Engineer: The target is a PilZ domain-containing protein from Methylobacterium: MVDLRRQWRVATSAMVEIVPTCGPPIPCKLADLSANGARLHVNSVLGIPDVFQIRFMTTDEILSARVVWRRPNQIGFVFAPDTALAS

The starting nanobody, numbered sequentially, is: EVQLVESGGGLVQPGGSLRLSCAASGRTSSTLLMGWYRQAPGKGRELVAGIAYEGDTPGYADSVKGRFTISRDNAKNTLYLQMNSLRPEDTAVYYCAFLAILRRGGYNFPYYYWGQGTLVTVSS

Predicted complex (target, then binder):
Amino acid sequence: MVDLRRQWRVATSAMVEIVPTCGPPIPCKLADLSANGARLHVNSVLGIPDVFQIRFMTTDEILSARVVWRRPNQIGFVFAPDTALAS
Amino acid sequence: EVQLVESGGGLVQPGGSLRLSCAASGRTSSTLLMGWYRQAPGKGRELVAGIAYEGDTPGYADSVKGRFTISRDNAKNTLYLQMNSLRPEDTAVYYCAFLAILRRGGYNFPYYYWGQGTLVTVSS
């Protein structure tokens, strides 16, 4: 089994939207991406739930995401459910 | 269902160059990341170089920076690795990998697809 948990992140220019349970989609830009998750640039971390849906604008694909950290104008998240890679 | 086929491996002397290719076929439209990994005998598989499907800035392992160049042609679904100034420690089986979104049972998942590998041997 290849252990992918410690893969470093690759810069990306992908445009995404946070799709909340209530309210309009929040457009964001990904900063980097790995097998396990990504880092988002956001205008504000306020009002973004710990678990959210993220839409990739080019492909219209939606993945579930879980926040692992918040910083000013940035959120780090992992793809969920990602049980095979999380162990 | 993405199929990946690597080519371009072989035997080369130290200081030499090789160019690896990875041809992808099948449902490649939901690809997020592409990368080259390598596995030397008795060691784990490690990421060598990666590039996002949407992005122009690749990432490299420190051991290959300045010597290896990853590139892609998204229209042809092909990933390349130009390896210059090869060293004996670069000897490994090189694998292409694509991280894509897999749809199953109404859910979307990130999923890695792997090729079978191509052997690179750097020896005098």

How does it sit?

Analyst: All structures and outcomes here are computed predictions, unverified by measurement. In CDR1, S30 meets target E61, L32 meets target F56, and L33 lies against target V10, L33 and S34. CDR2's E54 hydrogen-bonds to target T12, S13 and T58. CDR3 covers target A35, E61 to L63, and F79, while the framework holds target V2, L4, Q7 and W8.

Engineer: What's your verdict on L99F+I101R: a help, a hindrance, or neither?

Analyst: A large predicted hindrance. In CDR3, L99 rests on target A35, and I101 on target E61 and L63. The mutant has no reliable placement, perhaps because a ring or a charge fits poorly there.

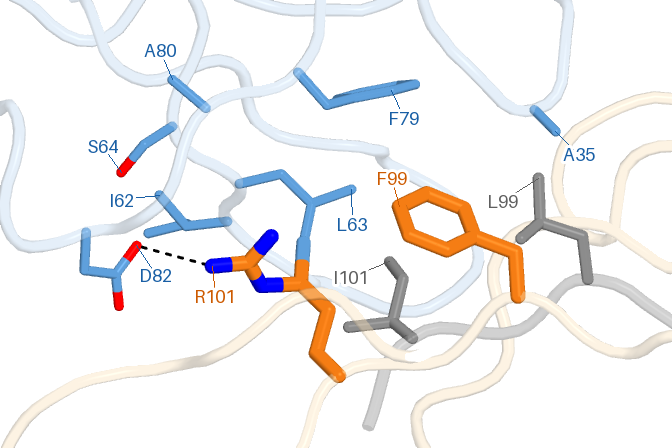
L99F+I101R near target A35, L63 and F79, with old side chains gray, new ones orange and target residues blue. Only one of the repeated predictions is pictured each time, with dashes for its possible hydrogen bonds; the text counts only contacts that most of the models share.

Engineer: I'm deciding whether to order L33M+N108W. Does it bind better or worse than the starting design, our incumbent?

Analyst: Far worse, as modelled. Binder L33 fills a largely nonpolar patch, and CDR3's N108 hydrogen-bonds to the backbone of target I62. Tryptophan may not reproduce that bond, but no dependable pose emerges to tell.

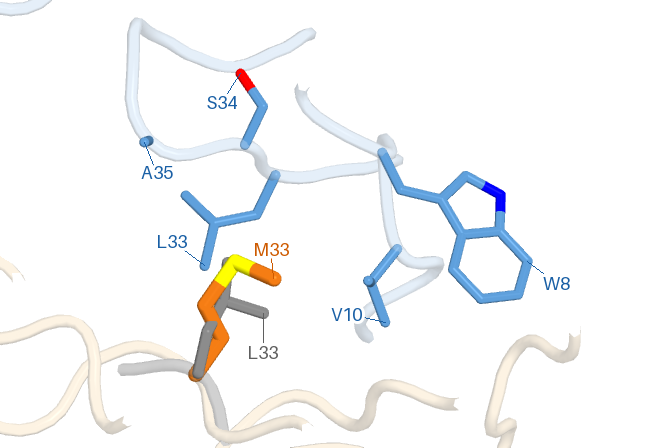
L33M beside target V10, L33 and S34.

Engineer: Would E54Q+P110F make a stronger or weaker binder?

Analyst: Much weaker, by prediction. Glutamine removes the charge from E54's hydrogen-bonding site, and phenylalanine enlarges CDR3's contact residue for target F79. With the placement uncertain, either could be responsible.

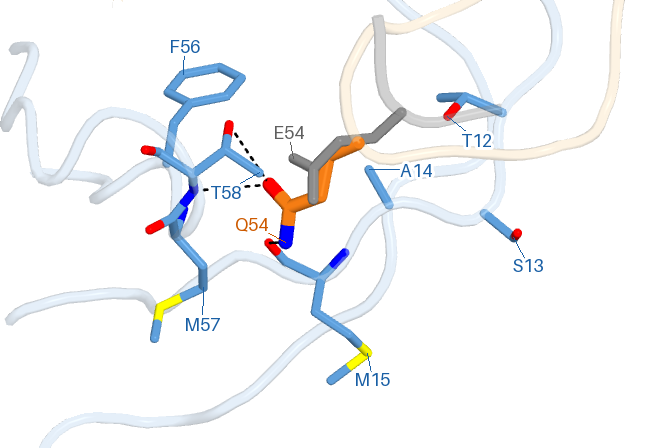
E54Q beside target T12, S13 and T58.

Engineer: Does G55L+Y112D help or hinder?

Analyst: It's predicted to hinder. CDR3's Y112 touches target L4 and A35 and hydrogen-bonds to target Q7; aspartate trades these for a salt bridge to target R5. Leucine in CDR2 only grazes target S13. The binder shifts, and E54 loses backbone bonds to target T12 and S13.

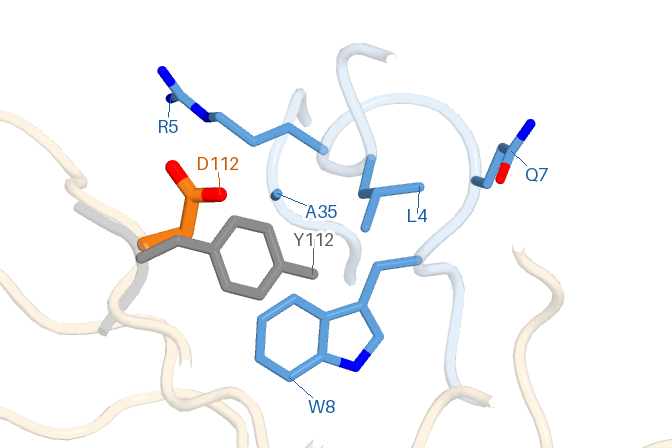
Y112D among target L4, R5, Q7 and A35.

Engineer: Is E54T+G59Y better or worse than the incumbent?

Analyst: Worse; predicted binding drops. The shorter threonine still touches target T58 but loses E54's hydrogen bonds, and binder A52 leaves target T12. Y59, also in CDR2, merely brushes target W8 to V10.

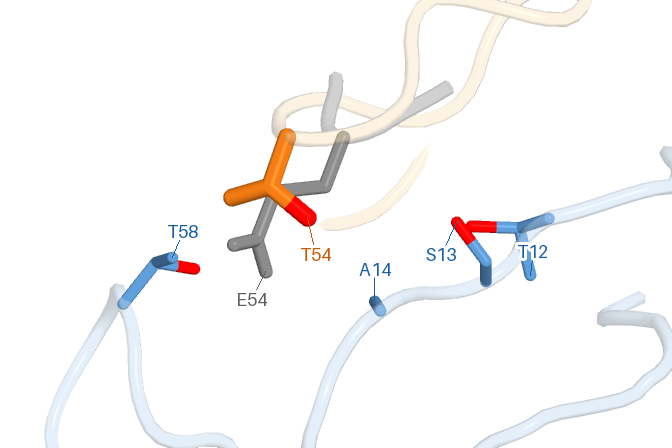
E54T beside target T12, S13, A14 and T58.

Engineer: With L99Y+I101R, would you call it stronger or weaker?

Analyst: Much weaker in the model, with no settled pose. The surface around target A35 and L63 may prefer aliphatic side chains, though both rings tried at binder position 99 come with I101R, so the cause stays open.

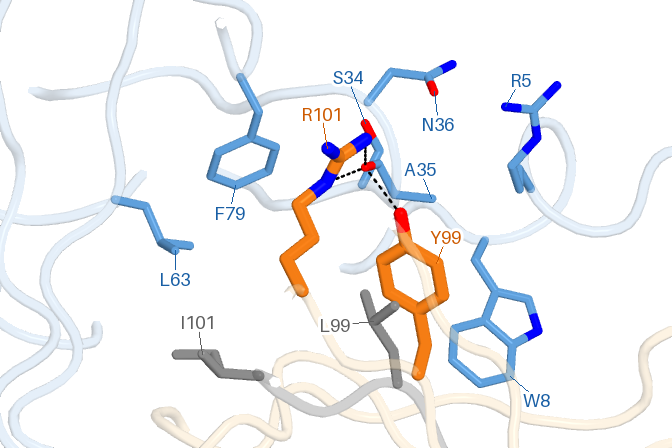
L99Y+I101R near target A35, L63 and F79.

Engineer: Your verdict on I51F+N108S?

Analyst: A predicted hindrance. CDR2's I51 scarcely reaches target V10, so phenylalanine might disturb the nanobody's own packing, while serine may be too short for N108's bond to target I62. The mutant's placement is too uncertain to check.

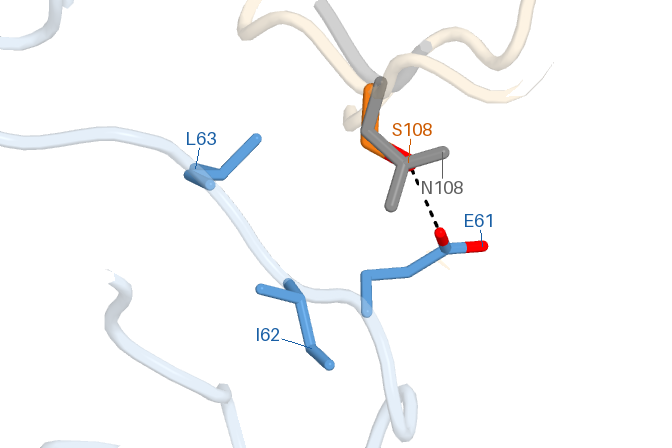
N108S beside target E61, I62 and L63.

Engineer: If I order G59S+R103K, should I expect better or worse binding?

Analyst: Neither; expect about the same. S59 remains peripheral. In CDR3, K103 forms a salt bridge to target E61 where arginine has no steady partner, and P110 gains target L63 and T83. E54 loses a backbone bond to target S13, possibly offsetting that. The incumbent stays.

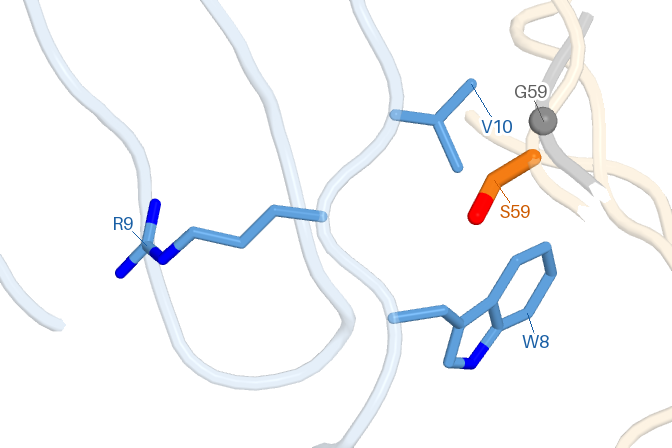
G59S beside target W8, R9 and V10.

Engineer: Stronger or weaker with E54L+N108H?

Analyst: Much weaker, as computed, and without a trustworthy pose. Leucine's side chain cannot hydrogen-bond to target T58, and histidine may not match asparagine's geometry at target I62.

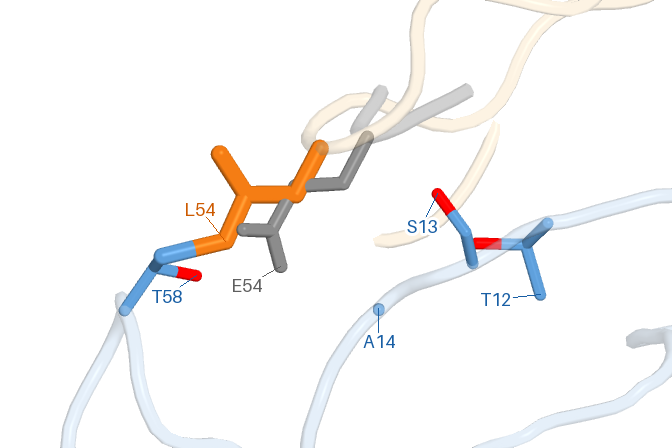
E54L beside target T12, S13, A14 and T58.

Engineer: Is S30Y+P110L a help, a hindrance, or neither?

Analyst: A predicted help, and it becomes the incumbent. Y30 keeps target E61 and adds target T59; L110 keeps target F79 and adds target L63. Framework L47 also gains target Q7. Both larger side chains plausibly improve packing, though their contributions can't be separated.

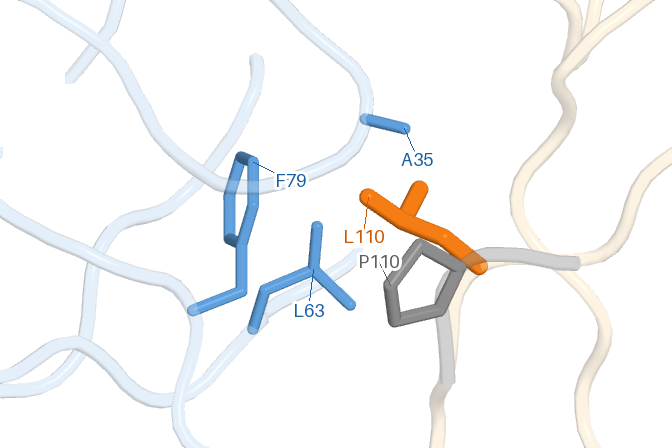
P110L beside target A35, L63 and F79.

Engineer: Does Y30A+L32N bind better or worse than that incumbent?

Analyst: Far worse, by prediction, with no clear placement. Alanine removes the ring lying on target T59 and E61. Asparagine puts a polar amide where leucine meets target L33 and F56, probably a poor match for that greasy patch.

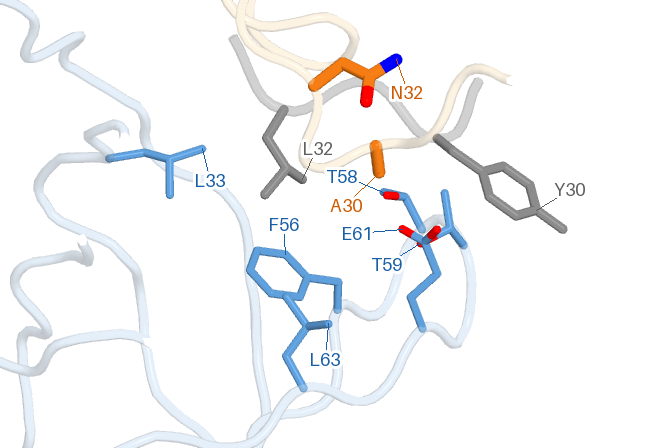
Y30A+L32N near target L33, F56, T59 and E61.

Engineer: Would L32I+G55F be stronger or weaker?

Analyst: Much weaker in the model, which gives no firm pose. Isoleucine branches nearer the backbone and may fit target L33 and F56 poorly. G55 hardly touches target T12 and S13, but CDR2 may need its flexibility.

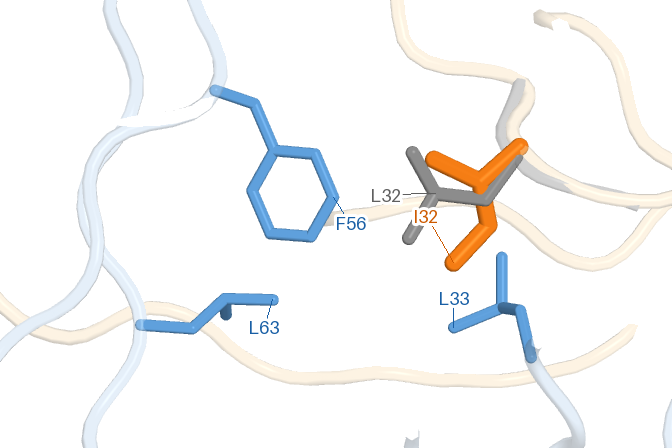
L32I, laid onto the earlier design's pose, near target L33, F56 and L63.

Engineer: Help or hindrance for S29G+G59L?

Analyst: A hindrance, as modelled. L59 now rests against target W8 and V10, but CDR1's position 29 loses its faint touch on target T59. Binder Y30 trades target E61 for F56, while binder L47 and T57 lose target Q7 and A11, respectively. The new packing apparently doesn't compensate.

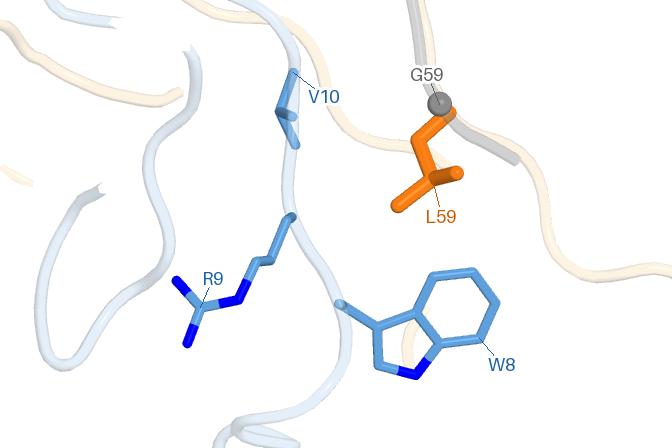
G59L beside target W8, R9 and V10.

Engineer: I'm considering L33F+F109Y. Better or worse?

Analyst: Neither; predicted binding is about the same, so the incumbent stays. Binder F33 keeps target V10 but exchanges target L33 and S34 for W8, and CDR3's Y109 stays marginal. Binder S29 gains a hydrogen bond to target E61 while framework Y37 loses its bond to target Q7, perhaps an even trade.

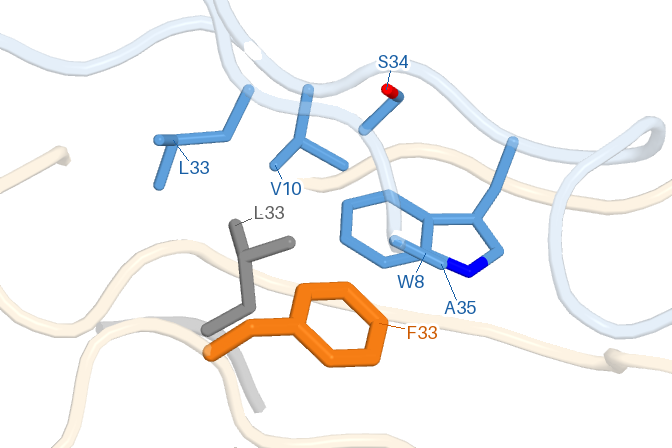
L33F among target W8, V10, L33 and S34.

Engineer: Would you call A52Y+N108H stronger or weaker?

Analyst: Much weaker, by prediction. CDR2's small A52 sits against target T12, where tyrosine may not fit, and the incumbent's N108 hydrogen-bonds to target E61 and I62. Without a reliable pose, both swaps are suspect.

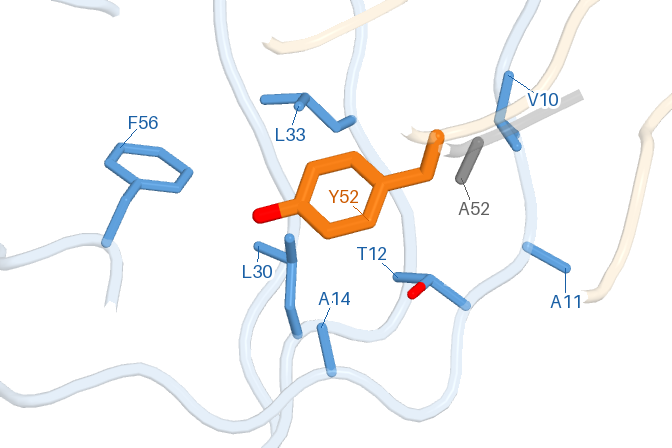
A52Y near target V10, T12, L33 and F56.

Engineer: What's the verdict on E54S+T57L?

Analyst: A large predicted hindrance. Serine bonds to target T12 but loses glutamate's reach to target S13, A14 and T58, and binder A52 slips off target T12. CDR2's L57 touches target A11 just as threonine does, so the contacts suggest position 54 matters more.

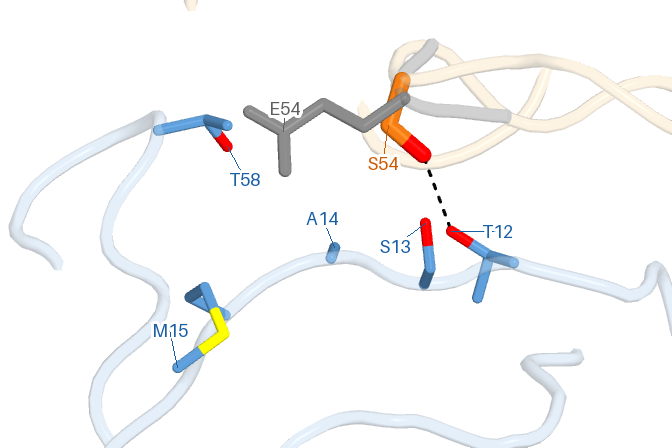
E54S beside target T12, S13, A14 and T58.

Engineer: Would ordering L33F+Y112L get me better or worse binding?

Analyst: Better; predicted binding improves, making this the incumbent. Binder F33 now lies on target L33 and A35. L112 gives up tyrosine's contacts with target L4, Q7 and A35, instead touching target L85 and pairing backbones with target A84 and A86, as neighboring strands do. Binder L32 also gains target F79. Since the earlier L33F mutant is neutral, Y112L may matter more, but neither swap appears alone.

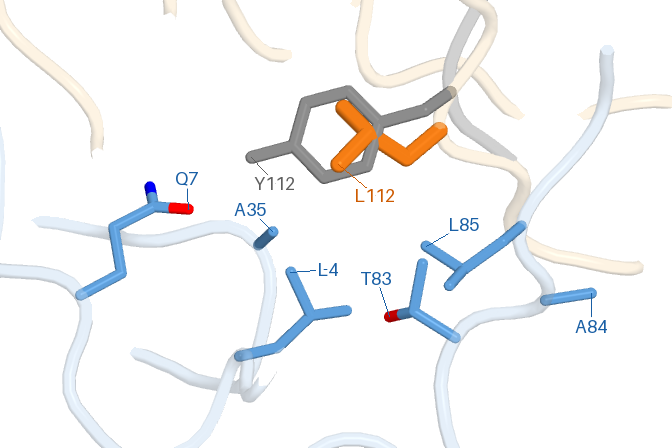
Y112L near target L4, Q7, A84 and L85.

Engineer: If S29R+G59A were made, stronger or weaker?

Analyst: Weaker, as computed. R29 adds a salt bridge to target E61, which serine already touches, and A59 only skims target R9 and V10. Binder F33 moves from target L33 to W8, Y37 loses its bond to target Q7, and framework R45 leaves target V2. Those losses may outweigh the charge pair.

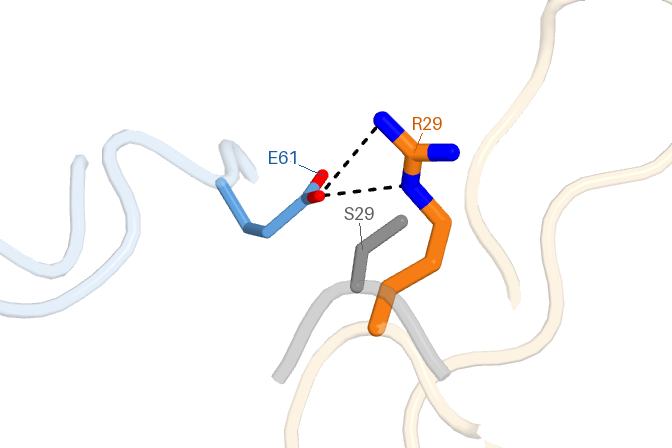
S29R beside target E61.

Engineer: Which design comes out best?

Analyst: The one carrying S30Y+L33F+P110L+Y112L. It is predicted to bind far better than the start, with moderate confidence in its interface.

Its sequence is: EVQLVESGGGLVQPGGSLRLSCAASGRTSYTLFMGWYRQAPGKGRELVAGIAYEGDTPGYADSVKGRFTISRDNAKNTLYLQMNSLRPEDTAVYYCAFLAILRRGGYNFLYLYWGQGTLVTVSS

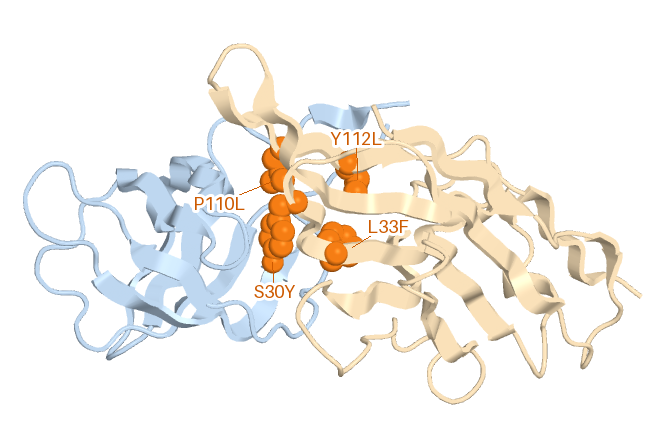
The whole final complex, target pale blue and binder pale orange, with side chains changed from the start as orange spheres.

Engineer: What does this target want from a binder?

Analyst: The predictions favor hydrophobic packing bordered by hydrogen bonds. In CDR1, that means aromatics at 30 and 33 and leucine at 32, covering target L33, A35, F56, T59 and F79. In CDR3, they favor aliphatic L99, I101, L110 and L112 against target A35, L63, F79 and L85, with backbone pairing to target A84 and A86. Polar E54 holds target T12, S13 and T58, N108 holds target E61 and I62, and the framework holds target V2, Q7 and W8.

They disfavor replacing binder E54 or N108, adding bulk at 52 or 55, or putting charge at 101 or 112, although all that evidence comes from paired swaps. No mutant whose swap adds a salt bridge improves predicted binding, so avoid chasing a charge pair at the expense of existing packing and hydrogen bonds.